# Refining a nanobody against a DUF4440 protein

The target is a DUF4440 domain-containing protein from Sphingomonadaceae: MKFPISGAAMALALAAAWLPACAAAQQPPQIGAVSAMPDELATFQAATSKLYAMKEKAFAQGDVDPIINRFYAANAISVGPEGKPYEGRAAYAENYSKIVQTYNVKVEPIHAYVNGNAGWEWANFRVAPKDAASTEKPFSFVILFLWAKVNGEWVCAGDSYVVGEFKND

The starting binder is a nanobody: QVQLQESGGGLVQPGGSLRLSCAASGFTFGMGWDRWYRQAPGEEREFVAFIIEFWGLSNYADSVKGRFTISRDNGKNTLYLQMNSLKPEDTAVYFCVAIGKGNVRSWGQGTQVTVSS

Predicted starting complex, target first:
């Protein structure tokens, strides 16, 4: 886990004085251990799930417009595994206009966090050729979606693409 | 107009190596649609490899994984296919593909690769 522990200078006060000398080490806090309203996370995930479905439908229809005009913020940044950034609607339109013609996609959310107007979601991104006669095999990679709520609506502020896959045992 | 010129094919013994090049004019590689296909005699064209720079990914047909490498030189507007550990079943005409406006595919004339003892 690469994210910082939320920034409270939480004392190590949980070590019990009756434990062996050197006192039992406190465990670092888990993400989501702070008392968050349960419906905040569920509301966030419901909103992002609708956006993921919209992106999936856009690919199925070969339609770039929902992706560049609704899914991503106008100034969103995407970064691939080699660190090359793609910024803004023109770059997205150019790249997505070709990709939506070739592939169907499925977003599989794995882990989410939300706090107020900001959140993130790790997902597997499943990709398959539309053409049944294609010899190209389906493939997957991981996306970290960065979410912001702007004027009451969630929008993707950017994402990072990672080689690999979350394995759901 | 889009023009593609493949080169680097030839006759090679099994286990040998070749490097194919595809030079383009009227089209700039790196727009997420850089691909190699091949066609053996009497067969349909089959996918070999792609590079999608936007996603930072390369992928390959199962038959060539670990032996072939797709790459690109932005400065020369050239797509490459490095082919190592060549086998007789790799014998084919190899094509690069550009995808233009309206999803129109443009194919080069191809370059022959023959793997024979």

Numbering runs sequentially along each chain, not by an antibody scheme. The site spans a helical stretch of the target around Ile99, strands bearing Tyr86, Tyr103, Phe139 and Phe141, and a loop containing Glu136. The binder meets it with all three CDR loops and part of its framework. All structures and changes in binding here are computed, not measured.

## 1. R35Y

The R35Y variant shows better predicted binding. The binder's Arg35, in CDR1, hydrogen-bonds to target Tyr103 and forms a salt bridge with Glu136. Tyrosine keeps only the hydrogen bond, and some packing is lost elsewhere. An unfavorable approach between binder Arg72 and target Lys84 also disappears, which may contribute. This variant becomes the current lead.

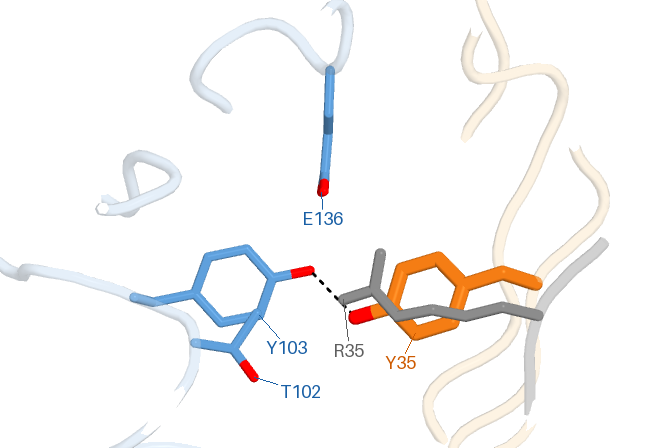
R35Y near target Thr102, Tyr103 and Glu136, with the old side chain gray, the new one orange and target residues blue. The close-ups each come from a single predicted structure, whose polar contacts are dashed; some don't hold up in repeat predictions, and the text doesn't count them.

## 2. G30N

If the binder takes on G30N, its predicted engagement with the target is greatly enhanced. Neither residue makes a lasting contact from this CDR1 position, although binder Trp33 regains its packing against target Thr102. Replacing a flexible glycine may help settle the loop. The current lead now carries Asn30 and Tyr35.

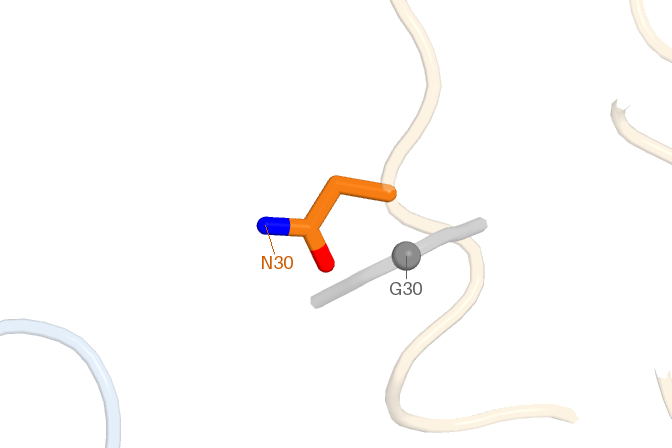
G30N, with no target residue near enough to draw.

## 3. L57Y

Introducing L57Y sharply lowers predicted binding. In CDR2, the binder's Leu57 rests against target Phe141. Tyrosine also reaches Phe139 and Val163, and hydrogen bonds appear elsewhere, but binder Glu46 and Phe47 lose hold of target Thr135. The larger ring may shift the binder at that loop's expense. Leu57 stays.

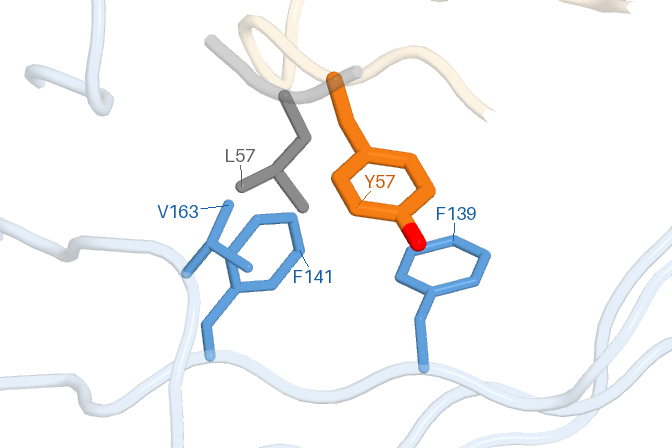
L57Y beside target Phe139, Phe141 and Val163.

## 4. L57Q

Variant L57Q behaves in the model as a severely compromised binder. It docks differently, with Gln57 hydrogen-bonding to target Asn95 instead of packing on Phe141. A polar amide probably suits that aromatic surface poorly, and the replacement is dropped.

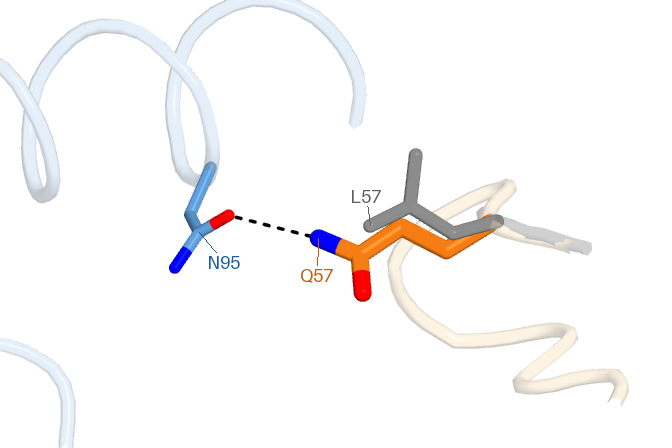
L57Q and target Asn95, with the old binder laid onto the new pose.

## 5. L57I

The L57I variant shows essentially unchanged predicted binding. Isoleucine keeps the contact with target Phe141 and adds Phe139 and Val163. Tyrosine reaches the same residues, so aliphatic character and moderate size seem to matter more than reach. The current lead keeps leucine.

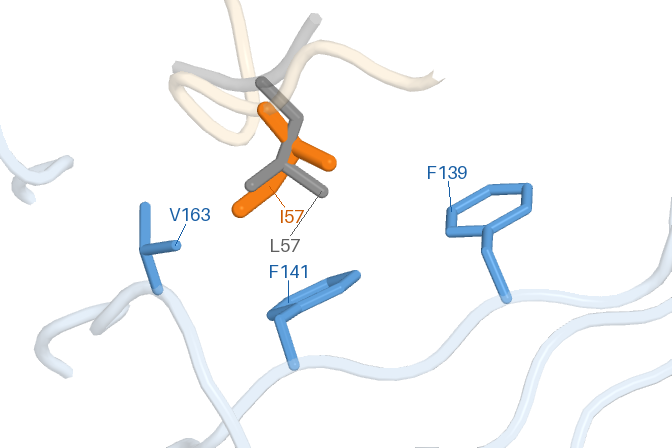
L57I beside target Phe139, Phe141 and Val163.

## 6. W55Y

With W55Y, the binder's engagement will likely be badly impaired, according to the model. Trp55 of CDR2 sits among target Ile99, Tyr103, Phe125, Val127, Phe139, Phe141 and Tyr161. The variant cannot be placed reliably, perhaps because a smaller, hydroxyl-bearing ring underfills this hydrophobic pocket. Trp55 stays.

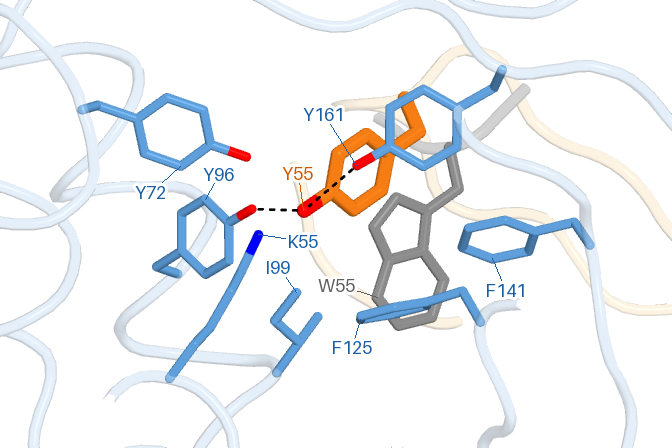
W55Y among target Lys55, Tyr72, Tyr96, Ile99, Phe125, Phe141 and Tyr161.

## 7. Y35V

Introducing Y35V is predicted to lower binding greatly, and leaves the pose uncertain. Both tyrosine and arginine at binder position 35 hydrogen-bond to target Tyr103, which short, nonpolar valine cannot do. The position appears to need length and a polar tip, and Tyr35 is kept.

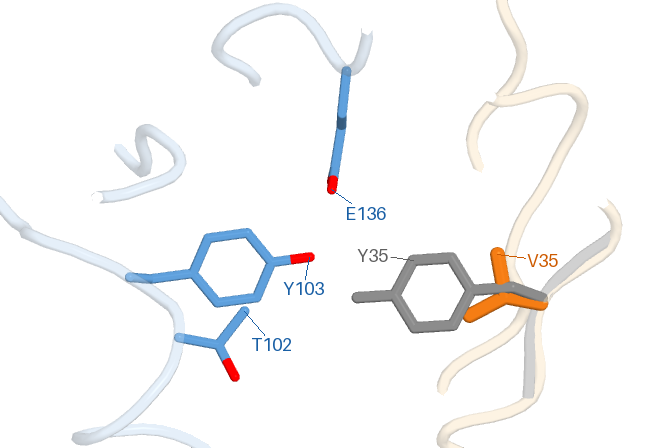
Y35V laid onto the earlier design's pose, near target Thr102, Tyr103 and Glu136.

## 8. E53I

Variant E53I is modelled as a far weaker binder. Glu53 of CDR2 forms a salt bridge with target Lys84. Isoleucine removes the charge, a plausible reason why no dependable pose emerges. The current lead is unchanged.

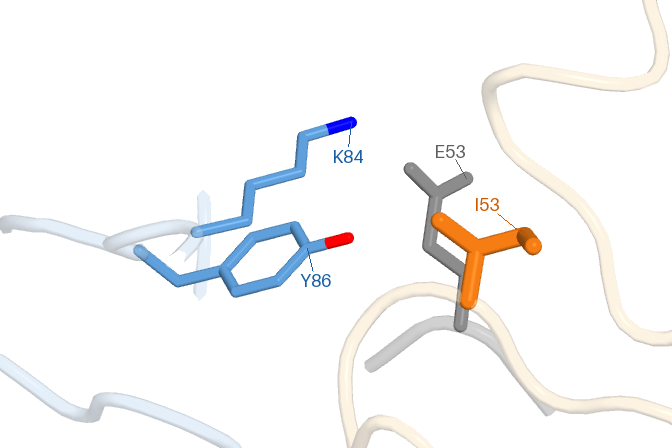
E53I laid onto the earlier design's pose, near target Lys84 and Tyr86.

## 9. G100K

The G100K variant shows much poorer predicted binding, with no well-defined placement. Gly100 of CDR3 only grazes target Lys98. Lysine could bring like charges together or disturb the loop's shape, but so slight a contact cannot settle the cause. Glycine remains.

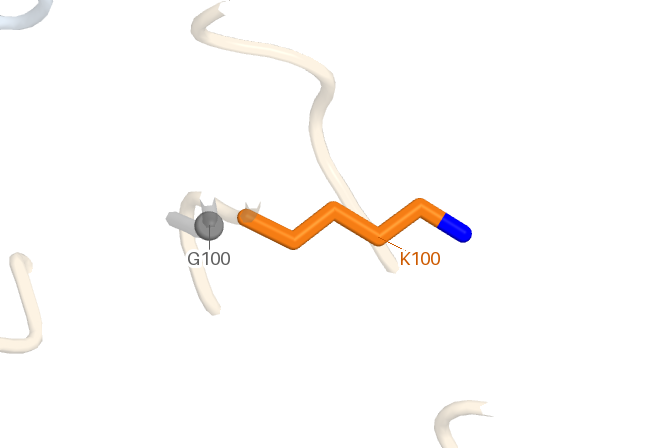
G100K laid onto the earlier design's pose, with no target residue near enough to draw.

## 10. F54W

If the binder takes on F54W, its engagement is expected to be severely impaired. Phe54 of CDR2 nestles among target Tyr86, Tyr92, Asn95, Tyr96 and Ile99. The variant's pose is unreliable, suggesting that the larger indole does not fit this space. Phe54 stays.

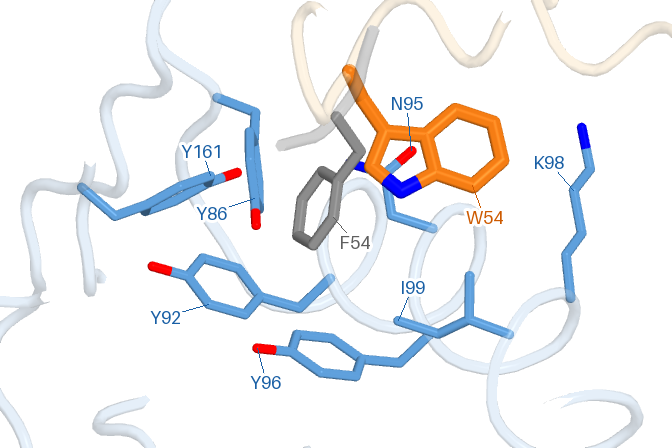
F54W among target Tyr86, Tyr92, Asn95, Tyr96, Lys98, Ile99 and Tyr161.

## 11. L57K

Introducing L57K causes a steep fall in predicted binding. It puts a charge where the binder's leucine meets target Phe141, and the model finds no convincing arrangement. As with glutamine, polarity seems unwelcome here, and the step is discarded.

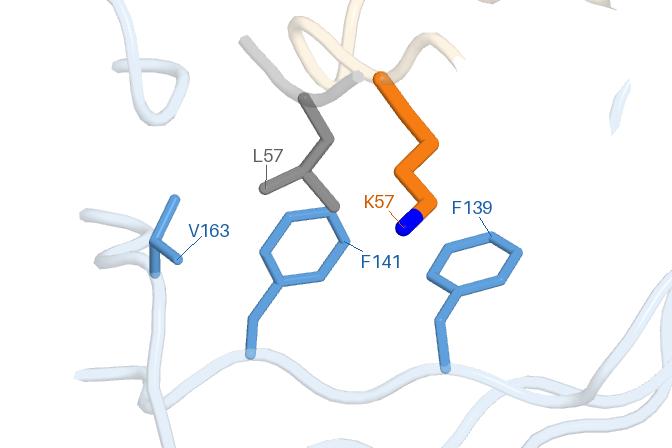
L57K beside target Phe139, Phe141 and Val163.

## 12. F54I

Variant F54I behaves computationally as a heavily compromised binder, without a settled pose. Isoleucine is hydrophobic but offers no flat ring to target Tyr86, Tyr92 and Tyr96. Taken with F54W, this suggests a pocket selective for both size and shape. The current lead retains Phe54.

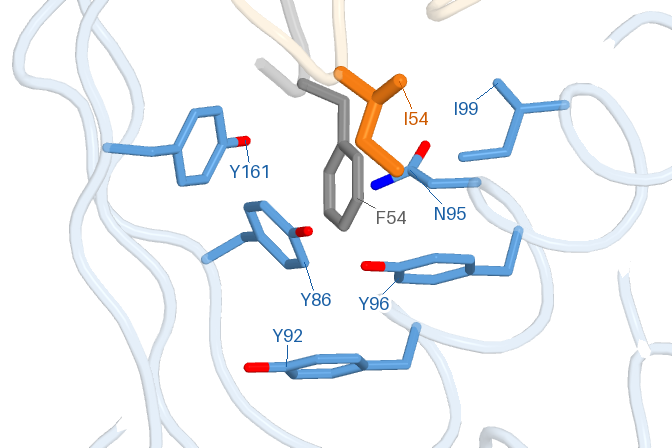
F54I among target Tyr86, Tyr92, Asn95, Tyr96, Ile99 and Tyr161.

## 13. F50D

The F50D variant shows far poorer predicted binding. Phe50 of CDR2 lies against target Glu136 and Phe139, whereas Asp50 holds no persistent contact and the binder docks differently. Losing the ring and adding an acid near Glu136 may both contribute. The replacement is rejected.

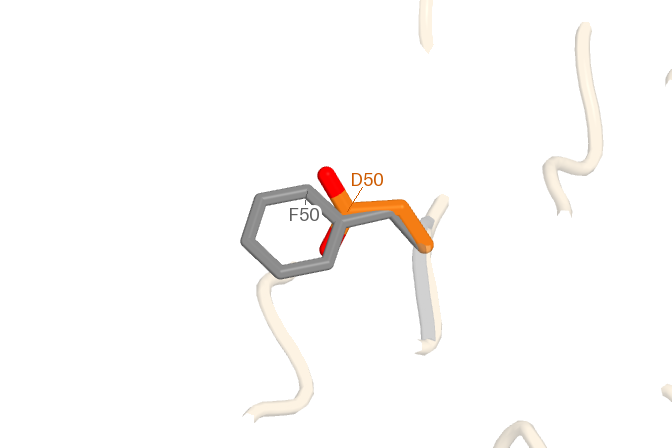
F50D, with the old binder laid onto the new pose and no target residue near enough to draw.

## 14. E53R

With E53R, the binder's modelled engagement is greatly impaired and its placement doubtful. The replacement reverses the charge facing target Lys84. Since neutral isoleucine also fares badly, losing the acid may be enough, even without repulsion. Glu53 stays.

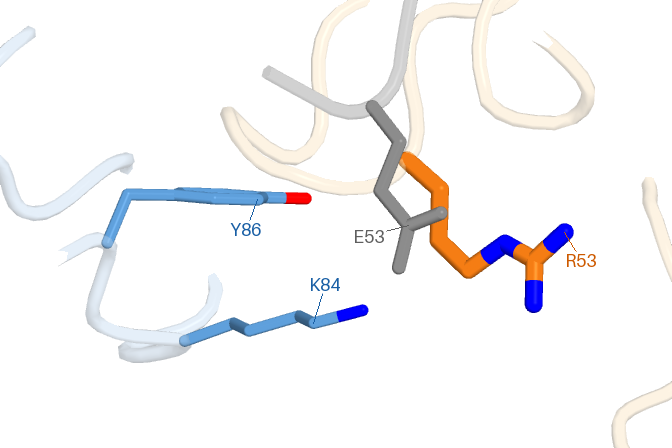
E53R laid onto the earlier design's pose, near target Lys84 and Tyr86.

## 15. Y35R

Introducing Y35R raises predicted binding. The binder's arginine keeps the hydrogen bond to target Tyr103 and restores the salt bridge with Glu136. Elsewhere in CDR1, Phe29 gains target Ala93, Glu94 and Ser97, while Trp33 leaves Lys98, Ile99 and Thr102.

This reverses step 1, yet both steps improve the prediction. Asn30 is now present and may alter which residue suits position 35, though variation between predictions could also play a part. This variant becomes the current lead.

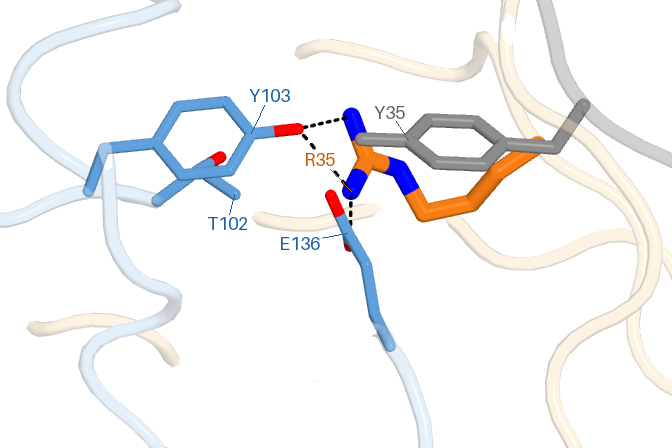
Y35R near target Thr102, Tyr103 and Glu136.

## 16. G32F

Variant G32F is predicted to be a weaker binder. Gly32 of CDR1 just brushes target Lys98, while phenylalanine packs against Lys98, Ile99 and Thr102. However, binder Phe29 loses target Ala93 and Ser97, and binder Asn103 loses its hydrogen bond to the backbone of target Gln101. The ring may displace its neighbors, and glycine is retained.

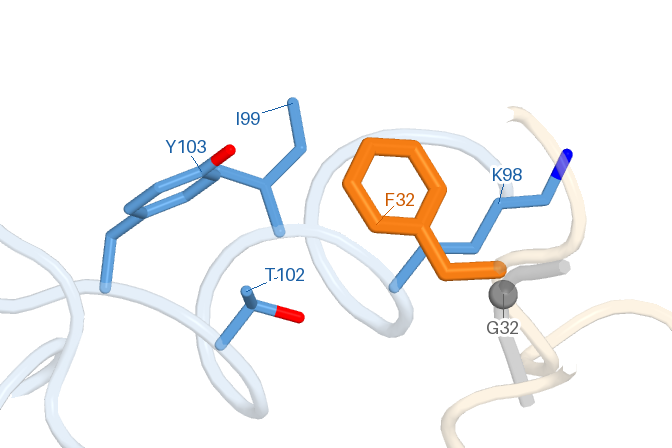
G32F beside target Lys98, Ile99, Thr102 and Tyr103.

## 17. F29S

The F29S variant shows about the same predicted binding. In CDR1, Phe29 packs against target Ala93, Glu94 and Ser97, whereas Ser29 makes a backbone hydrogen bond with Ser97. The ring appears dispensable, but without a gain the current lead stands.

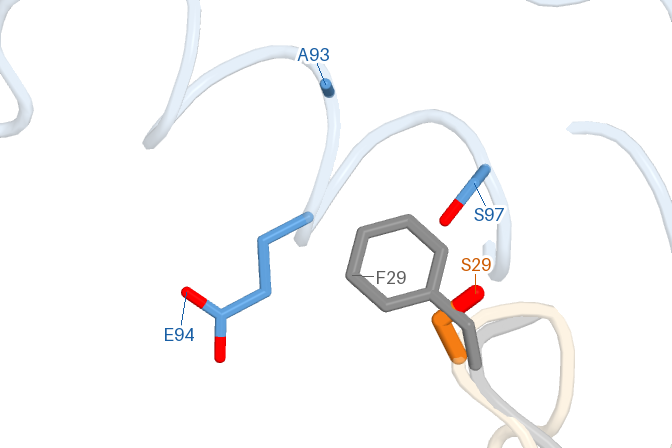
F29S beside target Ala93, Glu94 and Ser97.

## 18. N30Q

If the binder takes on N30Q, its predicted engagement is preserved. In the current lead, Asn30 rests against target Ser97, while the longer glutamine only skims Ser97, Lys98 and Gln101. This fits the idea that replacing glycine matters more than a particular contact. Asn30 stays.

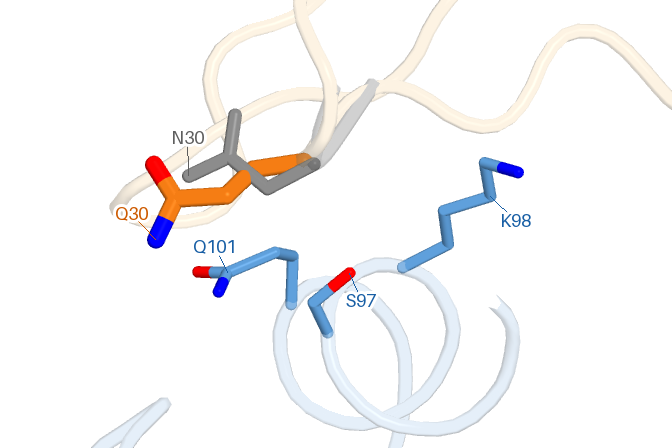
N30Q near target Ser97, Lys98 and Gln101.

## What the target wants from a binder

The best design overall comes from step 15: QVQLQESGGGLVQPGGSLRLSCAASGFTFNMGWDRWYRQAPGEEREFVAFIIEFWGLSNYADSVKGRFTISRDNGKNTLYLQMNSLKPEDTAVYFCVAIGKGNVRSWGQGTQVTVSS

It differs from the start only by G30N, yet its predicted binding is far better, and its interface is modelled with confidence.

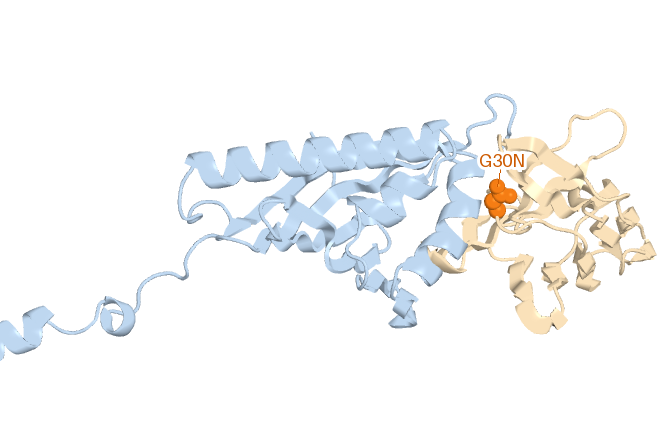
The final complex, with the target pale blue, the binder pale orange and the side chain that differs from the start as orange spheres.

The predictions favor a hydrophobic CDR2 core: Trp55 in the pocket around target Phe125 and Phe141, Phe54 among the tyrosines, Phe50 against Phe139, and leucine or isoleucine at binder position 57. They also favor Glu53, although its final contact is a backbone hydrogen bond with target Tyr86, so the Lys84 salt bridge may not be the whole explanation.

In CDR1, they favor an amide side chain over glycine at position 30 and a long, polar residue at 35 to reach target Tyr103. With Asn30 present, arginine does best there and also pairs with target Glu136. Position 29 accepts phenylalanine or serine.

The predictions argue against resizing the rings at binder positions 54 and 55, placing an acid at 50, removing the acid at 53, shortening 35 to valine, putting polar or bulky residues at 57, or giving Gly32 or Gly100 a large side chain. As L57Y and G32F illustrate, new contacts at one position can come with losses elsewhere.